# Design review: a helical minibinder for a DUF4440 domain-containing protein

The target, a DUF4440 domain-containing protein from Bacteria candidate phyla: MDAEKWGEILDRVKAQFEAVEHSKALGEDGIGETETLIFVAPLGKIKLVMTTRPVILDKKVVGAHRRGLSKGQYEYIYSDTETTRRLEAFQEKDGEWVIIDNSIF

The starting design, an 87-residue minibinder: QKKEEERRRKRFERQWKRLQKIIEKQKEKEYKKVEKKSGKPNKKQKKKIKKKIIKQLIALLEIIGDIFGEDPVLERLKEELRKLANQ

Predicted starting complex, target first:
């Protein structure tokens, strides 16, 4: 799902539903972004989670190579332009977030 | 092919009944909100409530379609919701 389509979903939810909670956070290890949208619909409380991460271009071994054969640590080289996006949807059931799949309808 | 069409029909019927129950339950919630503020809802208020609920359900089904891709059952459900909103 591209950013333009996600923006359309955000606008639609804010216009059509009440009790909308919208937040952004850094992704794992400070890389990428997680954007969360929670709202109340007639089916119940819904959570949408958009995860955006840069594409990994390379994996480098660092540190340990200076002095010997010991295994080093890894650093990732990320694309400046390419990203991956994943949208997940959840419904609240009995105080827990249950993933929505296409079998819900 | 015939078996798959029957599965889609049964799935549509099940989900349409579920949506109708959701609409009625949500209507009662909205009526109670109006009663707390200004007394029993009149015909105009009830019509607005019905249209709001249906519009919300259509929006949710569109989001589901955007996530999982197009589905003939979802498209039919949205079409029937639009018809219901105009009654």
């Amino acid at each position: 799902m591209d950013a333009e389509k996600w923006g359309e979903i955000l606008d639609r939810v804010k216009a059509q539903f009440e009790a909308v909670e919208h937040s952004k956070a850094l992704g794992e290890d400070g890389i990428g972004e997680t954007e969360t949208l929670i709202f109340v619909a007639p089916l119940g409380k819904i959570k949408l989670v958009m995860t955006t991460r840069p594409v990994i271009l390379d994996k480098k071994v660092v540190g340990a190579h200076r002095r010997g054969l010991s295994k080093g640590q890894y650093e990732y080289i990320y694309s400046d332009t390419e990203t991956t996006r994943r949208l997940e949807a959840f419904q609240e059931k009995d105080g827990e977030w249950v993933i929505i799949d296409n079998s819900i309808f | 092919q015939k078996k798959e069409e029957e599965r889609r029909r049964k799935r549509f019927e099940r989900q349409w009944k579920r949506l109708q129950k959701i609409i009625e339950k949500q209507k009662e919630k909205e009526y109670k909100k109006v009663e707390k503020k200004s007394g029993k809802p009149n015909k105009k208020q009830k019509k607005k409530i019905k249209k709001k609920i249906i519009k919300q359900l259509i929006a949710l089904l569109e989001i589901i379609g955007d996530i999982f891709g197009e589905d003939p059952v979802l498209e039919r459900l949205k079409e029937e919701l639009r018809k219901l909103a105009n009654q």

All structures and binding effects described here were computed, and none was measured.

In the starting model, binder helix 2 ran along the target's helical residues K5, I9, R12 and Q16, reaching strand residues L48 and L87 and loop residues F17 and E18. Binder helices 1 and 2 met the target's P42–L43 loop, and both joined helix 3 around F105, the target's last residue. Mutations always refer to the binder. Each variant was compared with the parent sequence, meaning the best design up to that point.

## Q15F+L57R+A59S

Binder Q15, in helix 1, lay against target F105. In helix 2, L57 touched target P42, and A59 sat against target R12, Q16 and F17. The combination was a large loss for predicted binding and was dropped. The variant could not be placed reliably on the target. A new charge beside the proline may have hurt, but no mutation could be singled out.

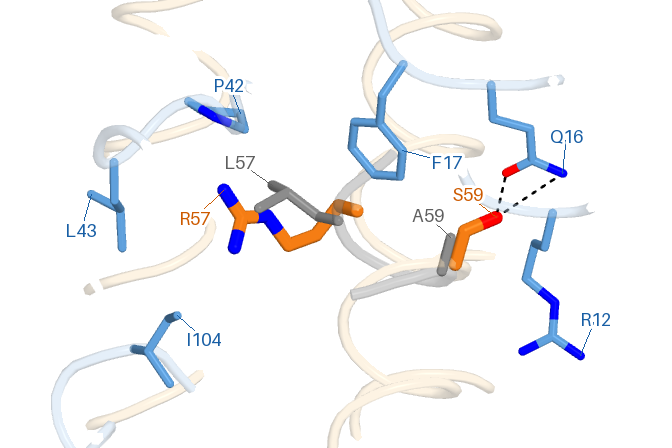
A59S and L57R near target R12, Q16, F17 and P42, with old side chains gray, new ones orange and target residues blue. Only one of the repeated predictions is pictured each time, with dashes for its possible hydrogen bonds; a bond that most other predictions lack is treated as absent in the text.

## R11L

Binder R11, in helix 1, rested on target F105 and hydrogen-bonded to its backbone. When R11L was introduced, predicted binding declined, and arginine stayed. Leucine made no lasting target contact, although binder I64 picked up target F105. A shorter, nonpolar side chain probably could not replace arginine's reach and hydrogen bonding.

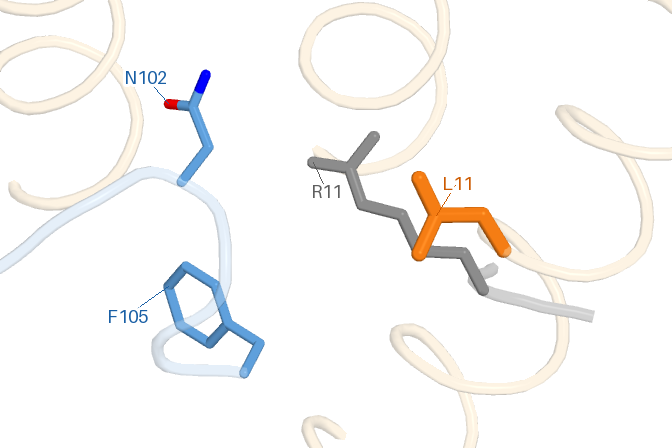
R11L with target N102 and F105.

## E75D

Binder E75, in helix 3, had no consistent contact with the target. With E75D, predicted affinity was retained, and the parent sequence stood. Aspartate also stayed clear of the target, so shortening the side chain while keeping its charge presumably changed little at the interface.

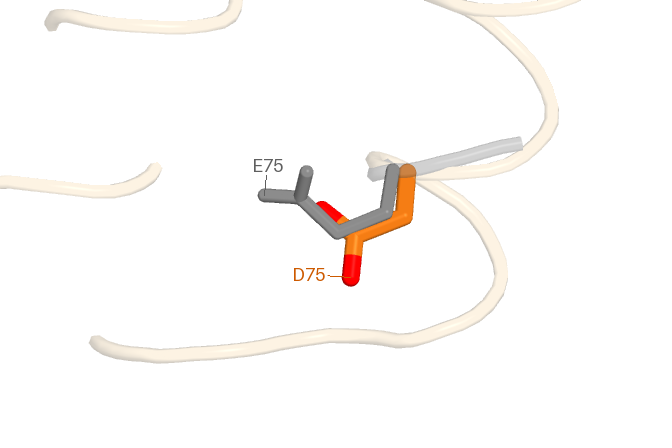
E75D, with no target residue near enough to show.

## R18N

Binder R18, in helix 1, hydrogen-bonded to the backbone of target I104. R18N was binding-neutral in the prediction and was not adopted. Asparagine lay against target F105 and bonded to its backbone, while binder R11 let go of that residue. Binder Q15 gained a bond to the backbone of target N102, and binder I22 reached target F105. These exchanges apparently balanced out.

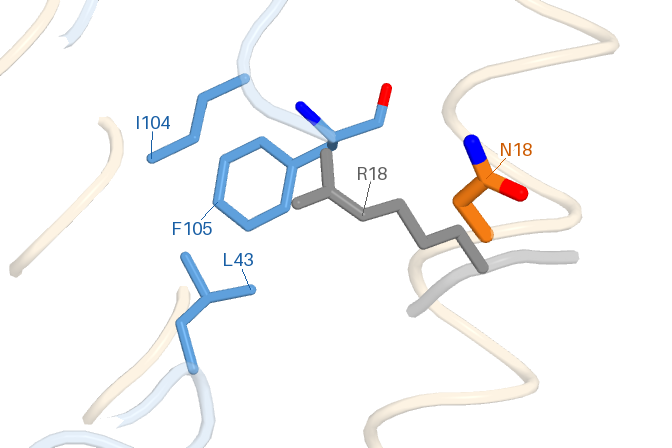
R18N beside target L43, I104 and F105.

## Q26N

Binder Q26, in helix 1, leaned on target P42. When Q26N was introduced, predicted binding improved, and the variant became the parent sequence. Asparagine kept the proline contact and added a hydrogen bond to its backbone. Being one methylene shorter probably placed the amide at a better distance from the proline's carbonyl.

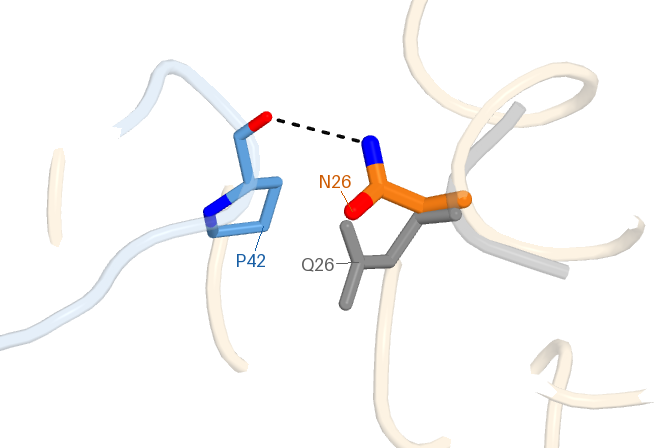
Q26N next to target P42.

## I22V

Binder I22, in helix 1, covered target P42 and L43. Predicted affinity was retained with I22V, which was not carried forward. Valine touched the same residues, though binder I64 lost contact with target I104. The smaller branched side chain seemed sufficient for this nonpolar loop.

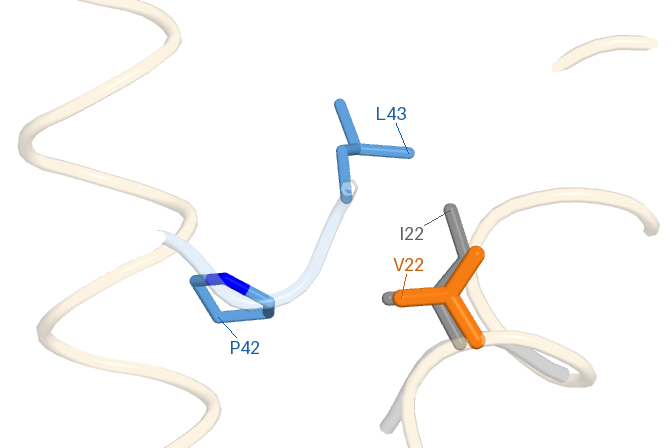
I22V against target P42 and L43.

## I63E

Binder I63, in helix 2, contacted target I9. I63E was a large loss for modelled binding and was rejected. No dependable arrangement of the complex emerged. The likely cost was stripping water from a carboxylate in largely hydrophobic surroundings, which nearby target R12 apparently could not offset.

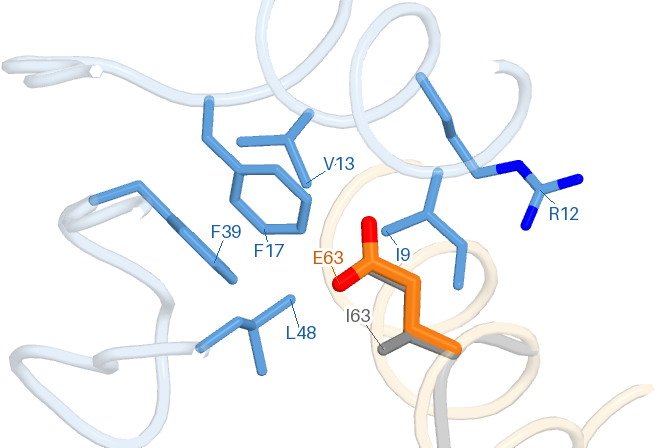
I63E laid onto the earlier design's pose, among target I9, R12, V13, F17, F39 and L48.

## N26R

Binder N26 touched target P42 and hydrogen-bonded to its backbone. When N26R was introduced, predicted binding declined, so asparagine remained. Arginine found no stable partner on the target, while elsewhere binder L77 gained contact with target F105. Arginine can donate hydrogen bonds, but it was probably too long to reproduce this one.

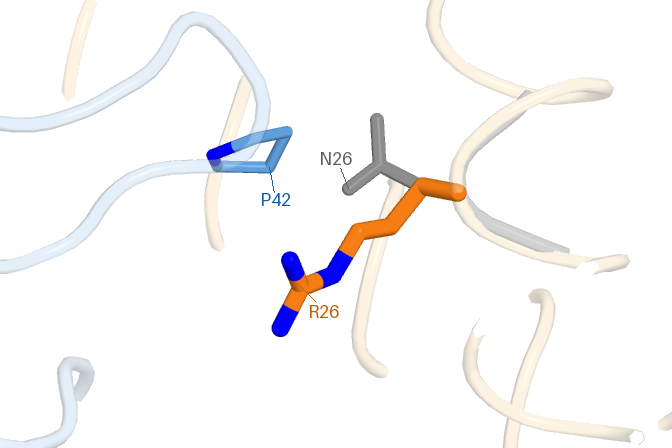
N26R with target P42.

## I67V

Binder I67, in helix 2, sat against target L87. With I67V, predicted affinity diminished versus the parent sequence, which was kept. Valine still reached L87 but may have filled the hydrophobic space less fully. Contacts also shifted farther away: binder R11 lost its bond to the target F105 backbone, binder R18 settled against F105, and binder Q15 bonded to the target N102 backbone.

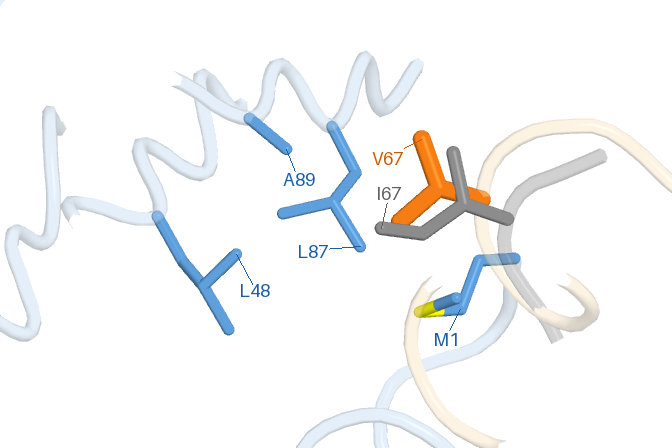
I67V among target M1, L48, L87 and A89.

## Q15E+Q56F+L57S

Binder Q15 touched target F105, and binder L57 touched target P42. Binder Q56, in helix 2, hydrogen-bonded to the backbone of target Q16 while lying against target F17 and P42. Together the mutations were a large loss for predicted binding and were discarded.

E15 stayed on target F105, but F56 kept only target P42, which S57 merely grazed. The salt bridge from binder K52 to target E18 also disappeared. Losing the glutamine's hydrogen bond and the leucine's bulk plausibly loosened helix 2, although their effects were not separated.

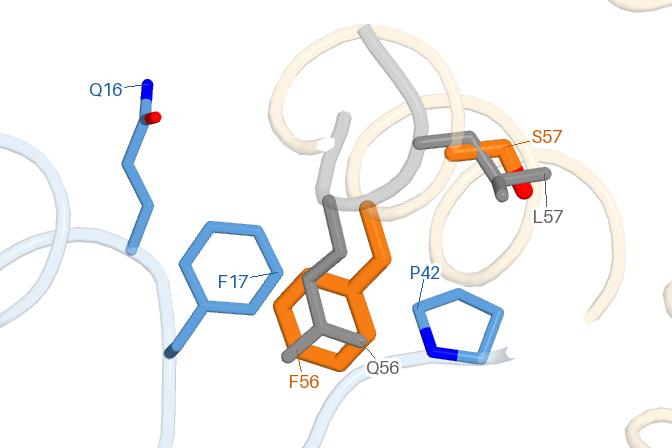
Q56F and L57S beside target Q16, F17 and P42.

## F68L

Binder F68, in helix 2, spanned target I100, D101 and N102. When F68L was introduced, predicted binding held steady, and the parent sequence was unchanged. Leucine kept only D101. Among other shifts, binder L60 reached target F39 and I46, and binder Q15 bonded to the target I104 backbone, perhaps compensating for the missing ring.

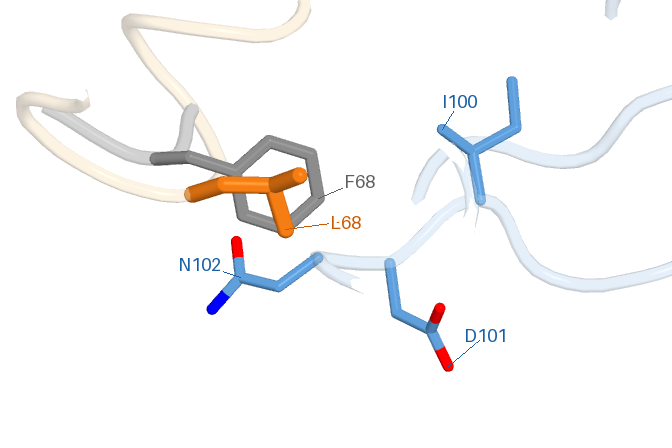
F68L along target I100, D101 and N102.

## A59E+L61W+E62Q

In binder helix 2, A59 nestled against target R12, Q16 and F17, L61 touched target F105, and E62 formed a salt bridge with target R12. Predicted affinity was greatly diminished with this set, and it was dropped.

E59 took over the salt bridge and still touched target F17, while Q62 scarcely reached R12. W61 remained on target F105, but binder L19 lost contact with that residue, binder R11 lost its bond to it, and binder K52 lost its bridge to target E18. Crowding at position 59, 61 or both was a plausible cause.

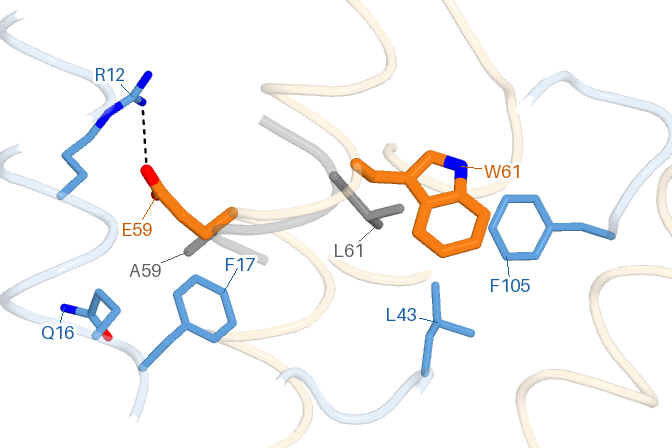
A59E and L61W with target R12, Q16, F17, L43 and F105.

## Q15F

Binder Q15, which rested on target F105, was now changed alone. Q15F was a loss for predicted binding and was not kept. The new ring touched F105, but binder L19 lost that contact, and binder I64 moved from target I104 to F105. The added bulk may have disturbed how the target's tail fitted into this parent sequence.

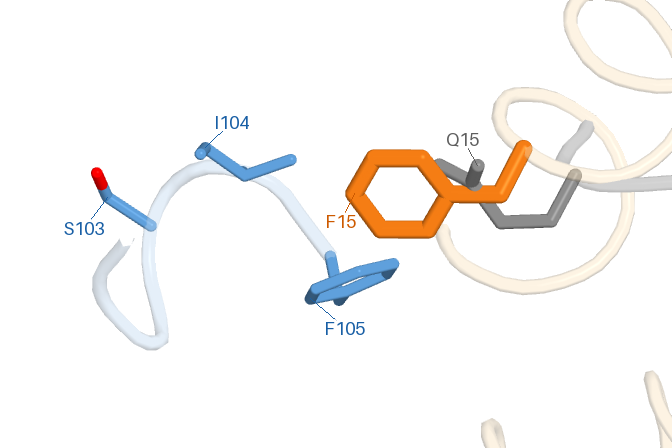
Q15F near target S103, I104 and F105.

## K55I

Binder K55, in helix 2, only brushed target Q16. When K55I was introduced, computed binding held steady, and lysine stayed. Isoleucine made equally marginal contact, suggesting that neither charge nor hydrophobicity mattered much at this edge of the site.

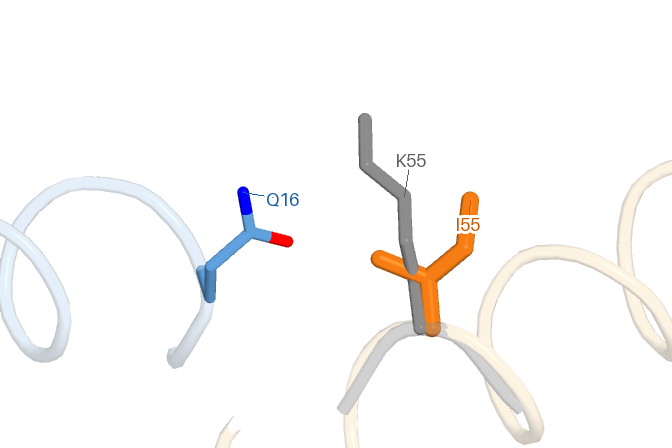
K55I beside target Q16.

## Q15F+L61A+I63T

Binder Q15 and L61 both contacted target F105, and binder I63 contacted target I9. With the three mutations, predicted affinity improved, and this variant became the parent sequence, with N26 still in place.

F15 lay against target S103 and F105, and A61 still touched F105. T63 kept target I9 while adding a hydrogen bond to target R12. Binder R11 switched its backbone partner from target F105 to N102, binder R18 traded its bond to target I104 for contact with F105, and binder L60 reached target F39. Since Q15F alone had been unfavorable, the accompanying changes mattered. Alanine may have made room for the ring, or threonine's bond may have supplied the gain.

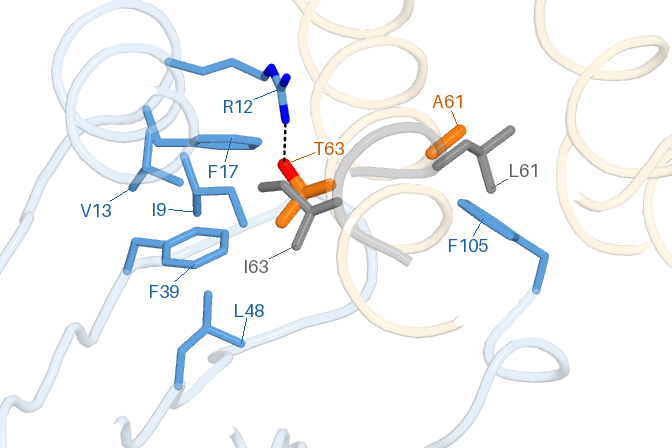
I63T and L61A with target residues including I9, R12, F39 and F105.

## A61W

Binder A61 presented its methyl group to target F105. A61W was a large loss for predicted binding, so alanine remained. Tryptophan touched F105, but binder L19 and L60 no longer did, and binder F15 lost target S103. Despite new contacts elsewhere, the indole probably pushed the target's tail out of its seat. This fitted the poor prediction for the earlier combination containing W61.

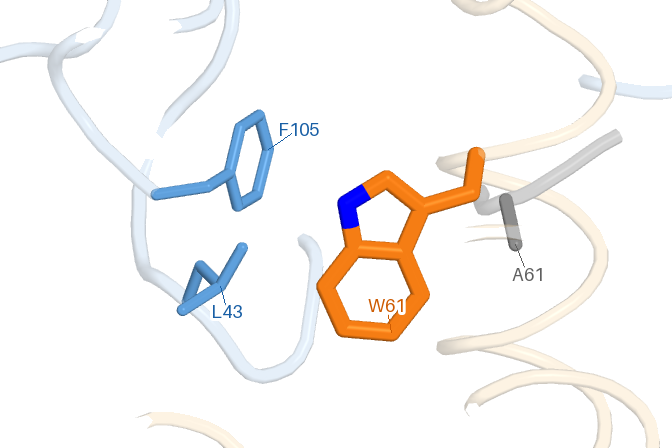
A61W next to target L43 and F105.

## F15M

Binder F15 covered target S103 and F105. When F15M was introduced, predicted binding held steady, and phenylalanine was kept. Methionine contacted only F105, while binder R18 regained its bond to the target I104 backbone and binder L77 reached F105. A flexible hydrophobic side chain seemed an adequate substitute for the ring.

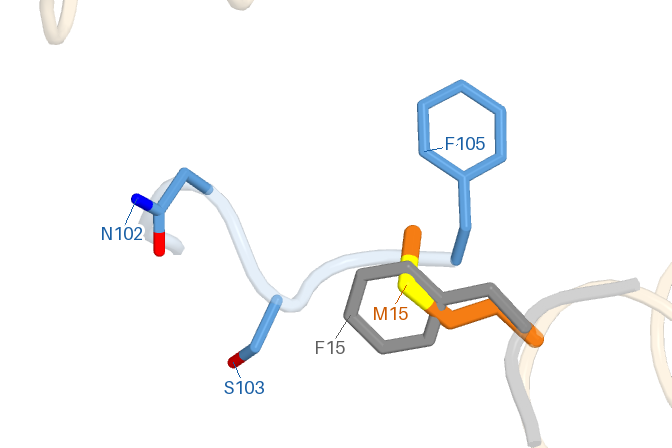
F15M near target N102, S103 and F105.

## R18V+L19V+I67A

In binder helix 1, R18 and L19 both touched target F105, with R18 also bonding to its backbone. Binder I67 contacted target M1, L48 and L87. Predicted affinity was sharply diminished with this combination, which was rejected.

V18 had no persistent target contact, V19 stayed on target F105, and A67 kept only target L87. Trimming side chains probably weakened both patches. That agreed with I67V, although the share due to I67A was unknown.

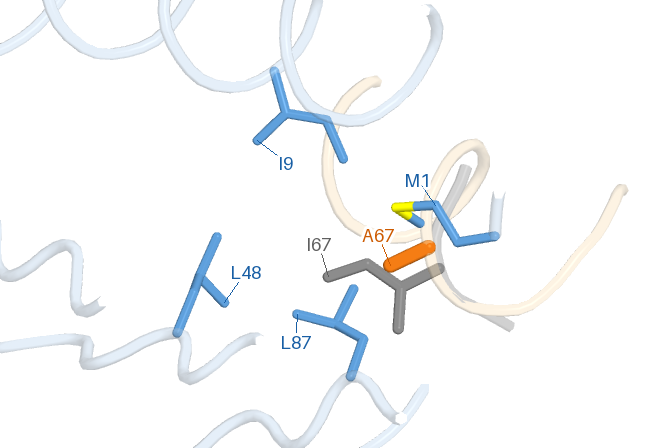
I67A among target M1, I9, L48 and L87.

## F15M+N26Q+N42S

Binder F15 touched target S103 and F105, binder N26 bonded to the target P42 backbone, and binder N42 lay in a loop without regular target contact. The set was binding-neutral in the prediction and was not adopted.

M15 kept target F105, Q26 touched target P42 without the hydrogen bond, and S42 stayed off the target. Binder R18 and L77 gained the same contacts as with F15M alone. The contacts did not clearly explain why reversing Q26N was tolerated here; its benefit may depend on the surrounding sequence.

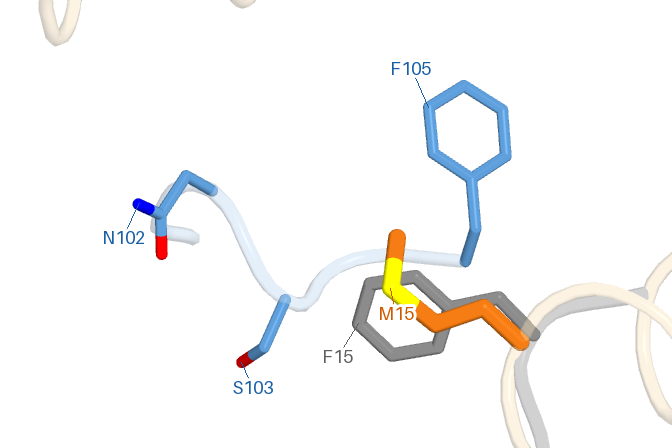
F15M in the combined variant, with target N102, S103 and F105.

## The design with Q15F+Q26N+L61A+I63T

The best design overall: QKKEEERRRKRFERFWKRLQKIIEKNKEKEYKKVEKKSGKPNKKQKKKIKKKIIKQLIALAETIGDIFGEDPVLERLKEELRKLANQ

It carried Q26N and the jointly introduced Q15F+L61A+I63T. Its predicted binding was far better than the starting design's, and its interface was modelled with confidence.

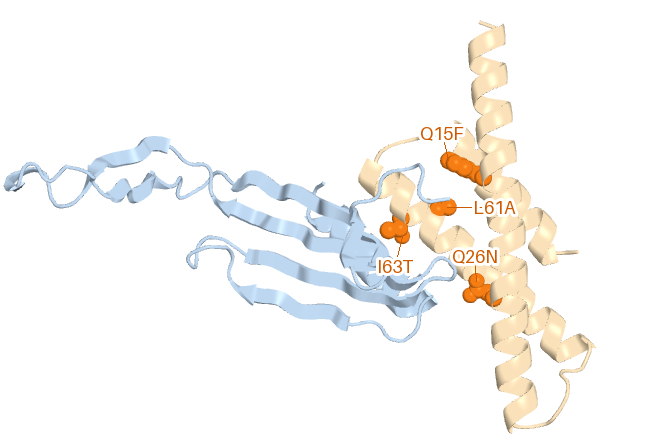
The final complex, with the target pale blue, the binder pale orange and side chains that differ from the start as orange spheres.

## What the target wants from a binder

Around target F105, the predictions favored a hydrophobic seat with room left in it, formed by binder F15, L19, L60, A61 and L74. With alanine at 61, either phenylalanine or methionine served at 15. Tryptophan at 61 was strongly disfavored, and Q15F alone was a predicted loss. Binder R11 and R18 supplied hydrogen bonds to the backbone of the target's tail. Asparagine was tolerated at 18, whereas leucine at 11 was disfavored.

At target P42 and L43, the favored designs had isoleucine or valine at binder position 22 and a short amide at 26. Asparagine beat glutamine there as a single change, and arginine fell below asparagine. Binder Q56, L57 and A59 looked worth preserving, though they were changed only in combinations, all with large predicted losses.

Along the target's helix and strands, the predictions favored a full-sized hydrophobic side chain at binder position 67, where even valine fell short. Position 63 suited an uncharged, branched residue, isoleucine or threonine, and glutamate was strongly disfavored. The best design instead placed charges where they had partners, pairing binder K52 with target E18, binder E62 with target R12, and binder D66 with target K5 and R12.